Interviewer: What surface of the target does this nanobody cover?

Designer: The target is a WYL domain-containing protein from Bacillaceae, and the site is mostly beta strand, with hydrophobic side chains among arginines and lysines. All the structures and changes in binding we discuss are computed predictions, not measurements.

Interviewer: The target sequence is: MLGLFIASLEKQIPVEIMYMNNKGVVTDRLIIVKGIDEKFIRAYCLKKRQPRLFIKSNILSAAKPRIRKGVNHA

The starting nanobody is: EVQLVESGGGLVQPGGSLRLSCAASGFNSIGVLMSWVRQAPGKGLEWVATIEWDGGWIDYVDSVKGRFTISRDNAKKSLYLQMNSLRAEDTAVYYCAKRGVDDGDSPYDYRGQGTLVTVSS

This is the structural model for those sequences.
């Protein structure tokens, strides 16, 4: 829904989302976006190792995962 | 009610080919992914390939890219997996699986009974 999903789609980088399932349970998901349309995010779910469709309105938050490969130049 | 029936498995030599079929009924609407998943003896389920039922998205696990082709025929409500250049590690029970939007935490709740593929010299 945001620039994070577009960046994931273009660069194939992970995004961390909080997603509410059909039982109202909120879980963290680590995904790589494969497609974006008006209703859905098409993604590969890294934890479950499978493709998933996510309803955009059920995505409660999205953030960049913390990347530890960054070079410290201090 | 969702009904999924796989067929087309069998015994084949390495390098051979098989075409799996899945008769799929009892589901509707936008937001459906159809997948092939497999379970090798003593192993867990492994995702193999996915096709969006009413869209253009197709994806494969890396180990089968270039060898397997997923396809569908919406008029016949059928899903297919063309498997070429088969290897011993492809030996597994292959399941057809339906996944609607927001199936939540229980992957592959809707799958058939499976069809056995054995690749052996």
């Amino acid at each position: 829904m945001l620039g994070l999903f577009i960046a994931s789609l273009e660069k194939q980088i992970p995004v961390e989302i909080m997603y509410m399932n059909n039982k109202g349970v909120v879980t963290d998901r680590l995904i790589i976006v494969k497609g974006i349309d008006e209703k859905f995010i098409r993604a590969y779910c890294l934890k479950k190792r499978q493709p998933r469709l996510f309803i955009k309105s059920n995505i409660l938050s999205a953030a960049k995962p913390r990347i530890r490969k960054g070079v410290n130049h201090a | 009610e969702v009904q999924l029936v796989e067929s087309g498995g069998g015994l084949v030599q390495p390098g051979g080919s098989l075409r799996l079929s899945c008769a799929a009924s009892g589901f509707n609407s936008i937001g459906v992914l159809m997948s092939w998943v497999r379970q090798a003896p003593g192993k867990g389920l492994e995702w193999v390939a996915t096709i969006e039922w009413d869209g253009g998205w197709i994806d494969y696990v890396d180990s089968v890219k270039g060898r397997f082709t997923i396809s569908r025929d919406n008029a016949k409500k059928s899903l297919y997996l063309q498997m070429n250049s088969l290897r011993a590690e492809d030996t597994a029970v292959y399941y057809c699986a339906k996944r609607g939007v927001d199936d939540g935490d229980s992957p592959y709740d809707y799958r058939g009974q499976g069809t056995l593929v054995t690749v052996s010299s």

How do they meet?

Designer: Numbering runs sequentially along each chain, without an antibody scheme. The binder's L33, W57 and V101 converge on target L53, and its framework residue W47 covers Y44, Q50 and P51. Binder E52 and D105 form salt bridges with target R42 and R29, respectively.

Interviewer: Substitutions are always in the binder. How does D102I/P107Q/Y108F, in CDR3, fare?

Designer: D102 lies against target N21 and N22, hydrogen bonding to the N22 backbone, while P107 grazes Q50 and Y108 rests on it. The candidate ranks worse. The Q50 contacts persist, but I102 only leans on N22. The lost hydrogen bond may matter, though it is not isolated.

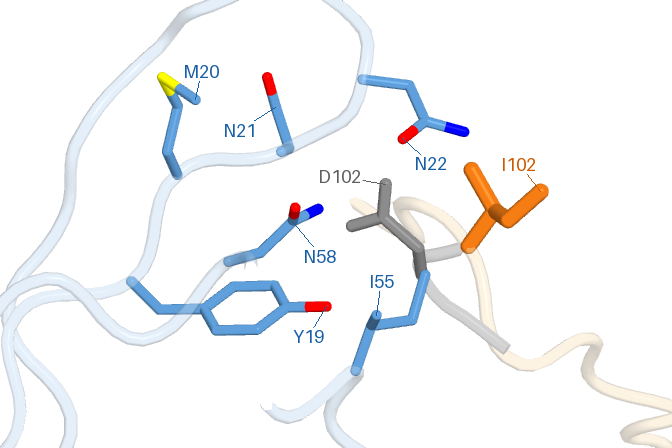
D102I near target N21, N22 and I55, with the old side chain gray, the new one orange and target residues blue. Throughout, dashed lines are the polar contacts of just the one model drawn; only those that persist from model to model count as bonds in the text.

Interviewer: What about L33M, in CDR1?

Designer: L33 sits against target P51, R52 and L53. Methionine ranks far worse than the starting design, and the complex cannot be modelled reliably. Both residues are hydrophobic, so leucine's branched shape probably matters.

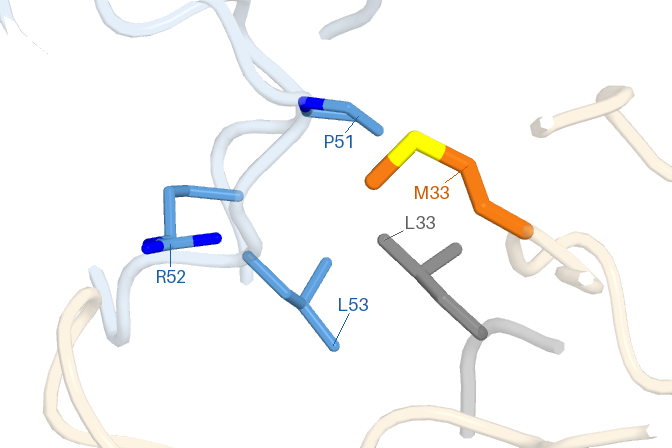
L33M beside target P51, R52 and L53.

Interviewer: And I30E/G104N/P107D?

Designer: I30, in CDR1, touches target F40, the G104 backbone hydrogen bonds to R52, and P107 skims Q50. This candidate ranks better and becomes the best design so far. E30 forms a salt bridge with target K39, while N104 hydrogen bonds to K23 and D107 to Q50. Polar and acidic groups plausibly suit this basic surface, but the credit is shared.

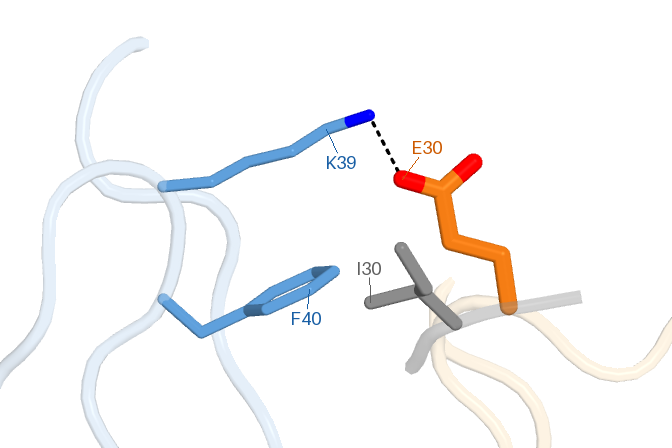
I30E with target K39 and F40.

Interviewer: From there, what does N28S/S29L/N104G do?

Designer: N28 and S29, in CDR1, have no lasting target contact, and N104 bonds to K23. The result ranks far worse. S28 and L29 stay unengaged, and the G104 backbone bonds to target R29 and R52. Despite other new backbone bonds, binder E30 loses its salt bridge and V101 leaves target L53, which may explain the drop.

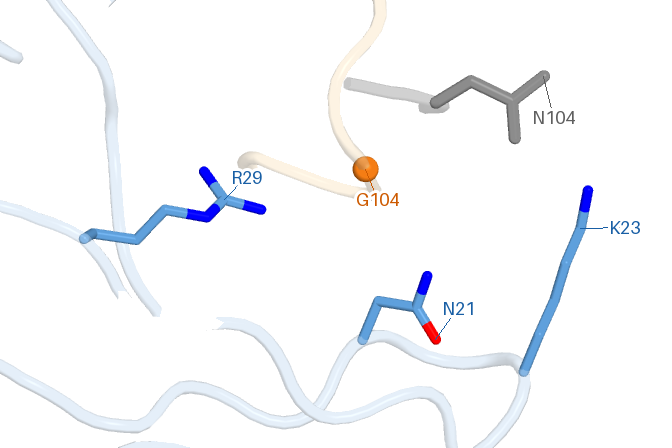
N104G near target N21, K23 and R29.

Interviewer: How about E30Q/N104Y/D105W?

Designer: E30 pairs with target K39, N104 with K23, and D105 with R29 and R52. Replacing them ranks worse. Y104 rests on target N21, but Q30 and W105 make only glancing contacts. Giving up salt bridges for so little packing is the likely cost.

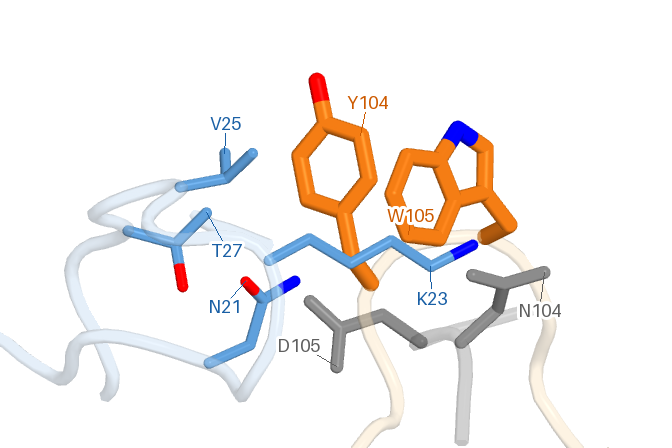
N104Y/D105W near target N21, K23, V25 and T27, with the old binder laid onto the new pose.

Interviewer: What happens with R99Q?

Designer: R99, in CDR3, hydrogen bonds to target Q50 and lies against R52, positive charge beside positive charge. Glutamine ranks better and is carried forward. Q99 still touches R52 and now hydrogen bonds to it, so relief of repulsion is a reasonable inference. Binder V101 also gains target F54, and N104 bonds to R29.

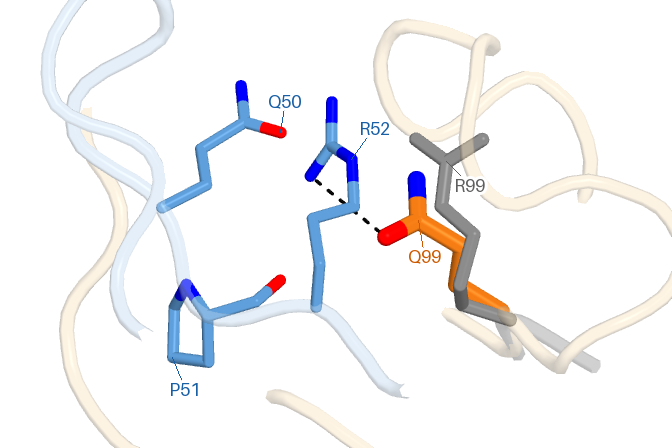
R99Q beside target Q50, P51 and R52.

Interviewer: And Q99Y/V101W/N104F?

Designer: Q99 bonds to target R52, and V101 nestles among F40, L53, F54 and I55. N104 bonds to target R29, R52 and the L53 backbone, and touches F54. The aromatic trio ranks worse. Y99 contacts R52 without the hydrogen bond, W101 keeps only F40 and I55, and F104 merely brushes K23. The rings may be too bulky for this loop arrangement.

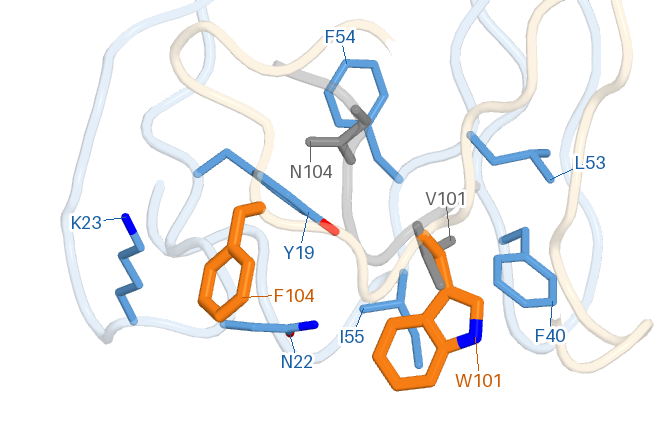
V101W/N104F with target residues including K23, F40, L53, F54 and I55.

Interviewer: What of E30D/Q99E/N104G?

Designer: E30 meets target K39 and F40, Q99 bonds to R52, and N104 links R29, R52 and L53. This ranks far worse than the best design so far. D30 keeps the K39 salt bridge and E99 makes one with R52, but G104 hardly reaches the target. The added charge pairing apparently cannot offset the lost hydrogen bonds.

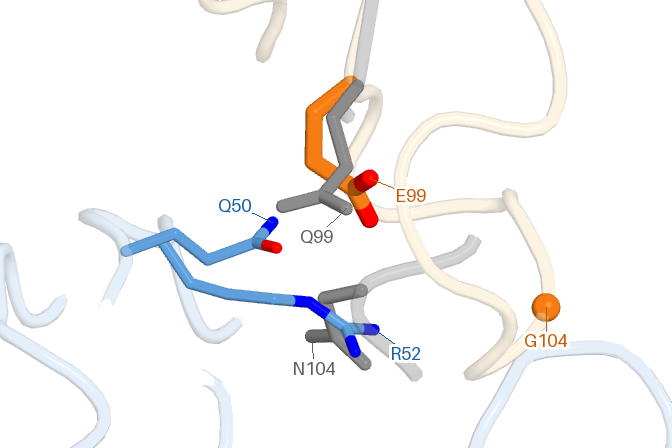
Q99E/N104G near target Q50 and R52, with the old binder superimposed on the new pose.

Interviewer: How does L33Y/Q99P/Y108H compare?

Designer: L33 covers target P51 through L53, Q99 bonds to R52, and Y108 rests on Q50. The candidate ranks far worse, with no trustworthy placement on the target. Tyrosine might crowd position 33, or proline might distort CDR3, but there are no contacts to judge by.

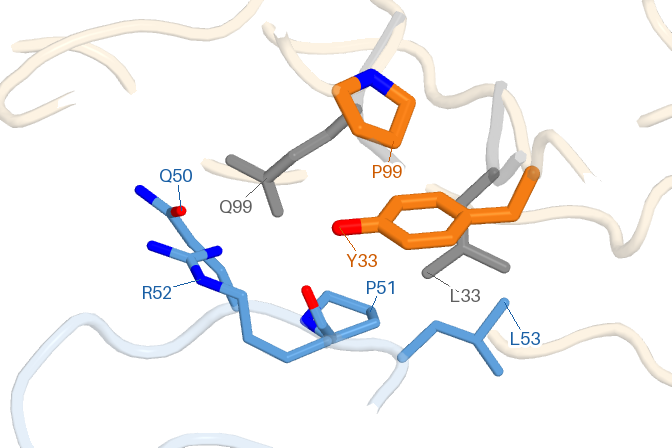
L33Y/Q99P laid onto the earlier design's pose, beside target Q50, P51, R52 and L53.

Interviewer: And E52D, in CDR2?

Designer: Binder E52 forms a salt bridge with target R42. The shorter acid ranks worse. The bridge survives and binder W53 gains contacts, but E30 loses target K39 and F40. Perhaps the shorter reach forces an adjustment at CDR1's expense.

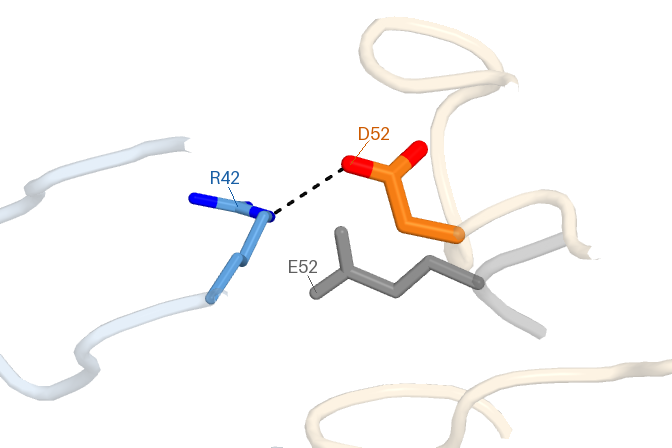
E52D with target R42.

Interviewer: What does S106P do?

Designer: The backbone of S106, in CDR3, hydrogen bonds to target R52. With proline, the design ranks worse. P106 only grazes R52, and binder N104 loses its bonds to R29. Proline lacks an amide hydrogen and restricts the backbone, either of which could upset this loop conformation.

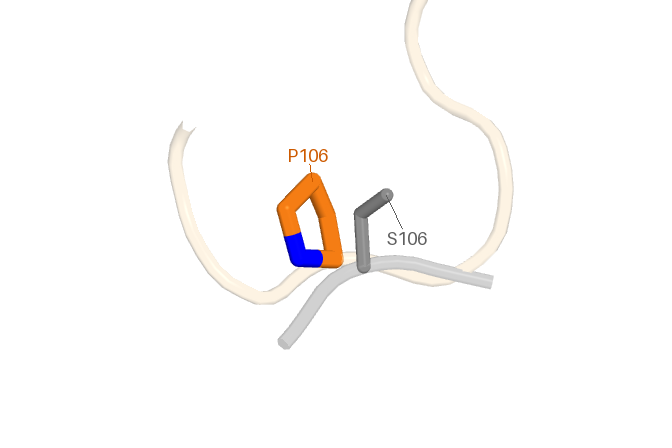
S106P, with no target residue close enough to be drawn.

Interviewer: And N104S?

Designer: N104 bonds to target R29, R52 and L53 and lies against F54. Serine ranks worse. It holds no steady contact, and binder Q99 and S106 both lose their bonds to R52. In this pose, asparagine seems to have the reach and polar groups to organize the loop.

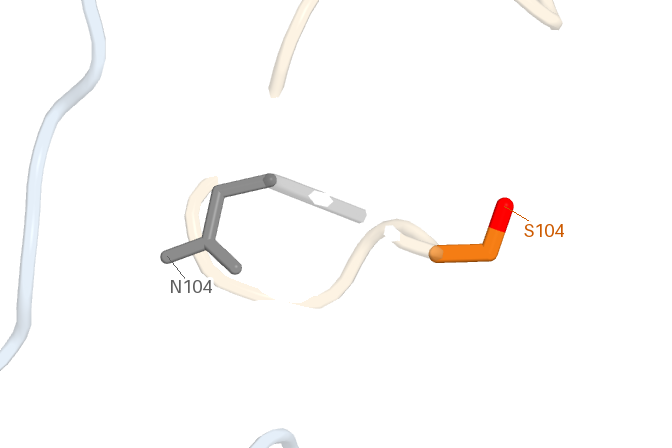
N104S, with the old binder laid onto the new pose and no target residue near enough to draw.

Interviewer: How about E30L/V32E/W57D?

Designer: E30 meets target K39 and F40, V32 brushes L53, and W57, in CDR2, spreads over K34, R42, A43 and P51. This combination ranks far worse and yields no dependable complex. Losing the broad tryptophan ring is a plausible cause, although a salt bridge also goes and a charge arrives near hydrophobic L53.

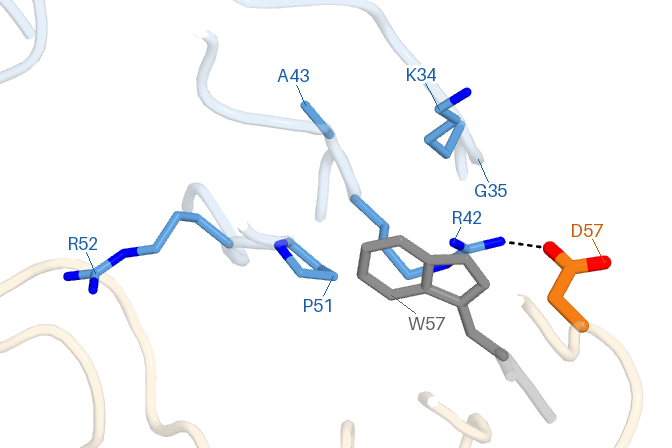
W57D among target K34, G35, R42, A43, P51 and R52.

Interviewer: What happens with Q99W/D102W/S106P?

Designer: Q99 and the S106 backbone bond to target R52, while D102 by now scarcely reaches N22. The candidate ranks better, so all three substitutions stay. The pose shifts: W99 lies on target R52 and L53, W102 on K39 and I55, and P106 on N21. Binder W57 also reaches R52 and L53. Tryptophan can cover both hydrophobic residues and the long stems of basic ones, which may outweigh the lost hydrogen bonds. S106P ranked worse alone, so it either suits the new pose or is carried by its partners.

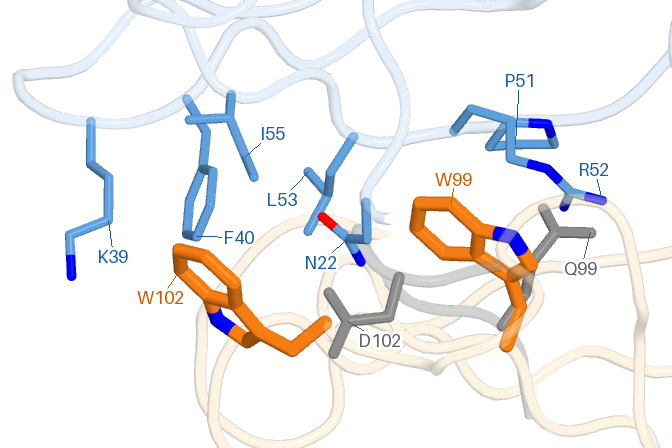
Q99W/D102W with target residues including K39, R52, L53 and I55.

Interviewer: From that design, what about W99P?

Designer: W99 covers target R52 and L53. Proline ranks far worse. It only skims Q50 and R52, the pose moves, and binder V101 loses target N22 and F40. Both the missing ring and the constrained backbone could contribute.

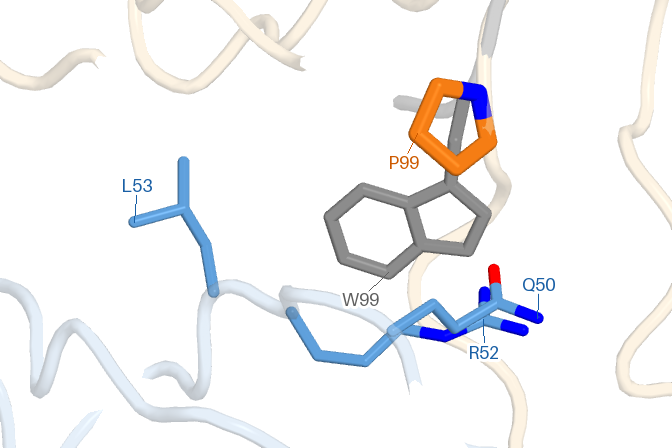
W99P near target Q50, R52 and L53.

Interviewer: And W99E?

Designer: This replaces the same ring over target R52 and L53, and it too ranks far worse. E99 hardly meets either residue, while binder W57 loses R52 and D109 loses its bond to Q50. In this pose, broad packing appears more valuable than a charge opposite to the arginine's.

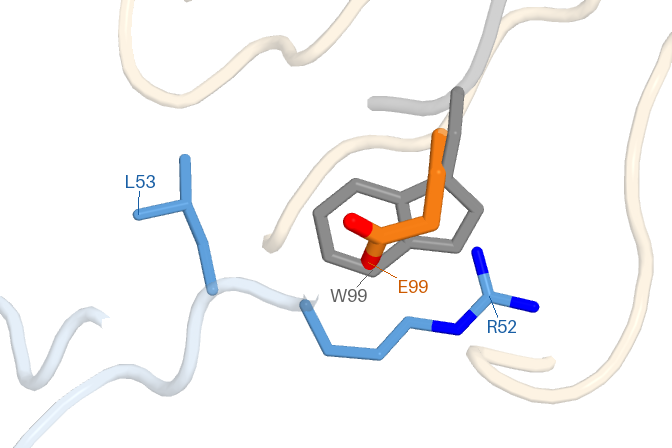
W99E beside target R52 and L53.

Interviewer: What does W57L do?

Designer: W57 spans target K34, R42, A43, P51, R52 and L53. With leucine, the candidate ranks far worse and cannot be placed with confidence. Hydrophobicity alone seems insufficient, presumably because leucine cannot cover so wide a patch.

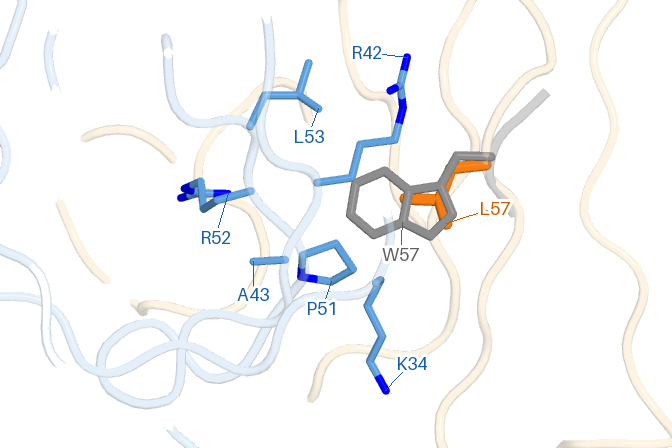
W57L laid onto the earlier design's pose, with target K34, R42, A43, P51, R52 and L53.

Interviewer: Which design comes out best overall?

Designer: The one carrying I30E/R99W/D102W/G104N/S106P/P107D. It ranks far better than the start, and its interface is predicted with confidence.

Its sequence is: EVQLVESGGGLVQPGGSLRLSCAASGFNSEGVLMSWVRQAPGKGLEWVATIEWDGGWIDYVDSVKGRFTISRDNAKKSLYLQMNSLRAEDTAVYYCAKWGVWDNDPDYDYRGQGTLVTVSS

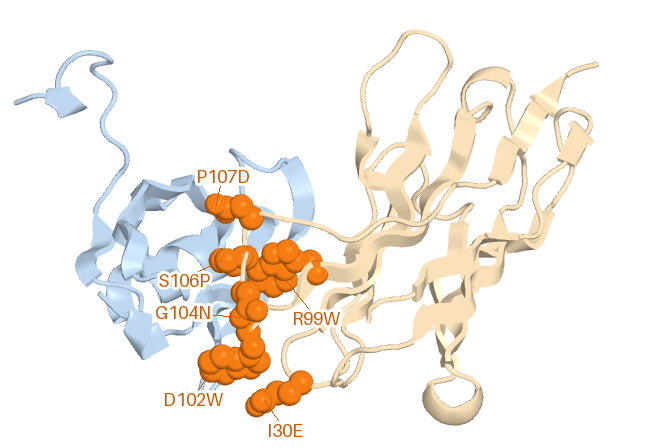
The whole final complex, with the target pale blue, the binder pale orange and side chains that differ from the start as orange spheres.

Interviewer: So what does this target want from a binder?

Designer: The predictions favor close hydrophobic cover of target P51, R52 and L53. Single substitutions give the clearest support to leucine at binder position 33 and tryptophan at 57 and 99. Binder W47 and T50 add contact with P51, while V101 and W102 extend the cover to I55.

Around that core, they favor acids facing basic residues: binder E30 with target K39, E52 with R42, D107 with R29, and D109 with R52. At binder position 52, glutamate is preferred to aspartate. Asparagine outranks serine at 104 before the pose shifts, though it is not among the final interface's main contacts. E30, W102 and D107 arrive in groups, so their individual worth is uncertain, as is the benefit of P106.

The predictions disfavor methionine at 33, a smaller side chain at 57, and arginine, proline or glutamate at 99. They also caution against trading salt bridges or loop hydrogen bonds for bulky rings that find little surface to rest on.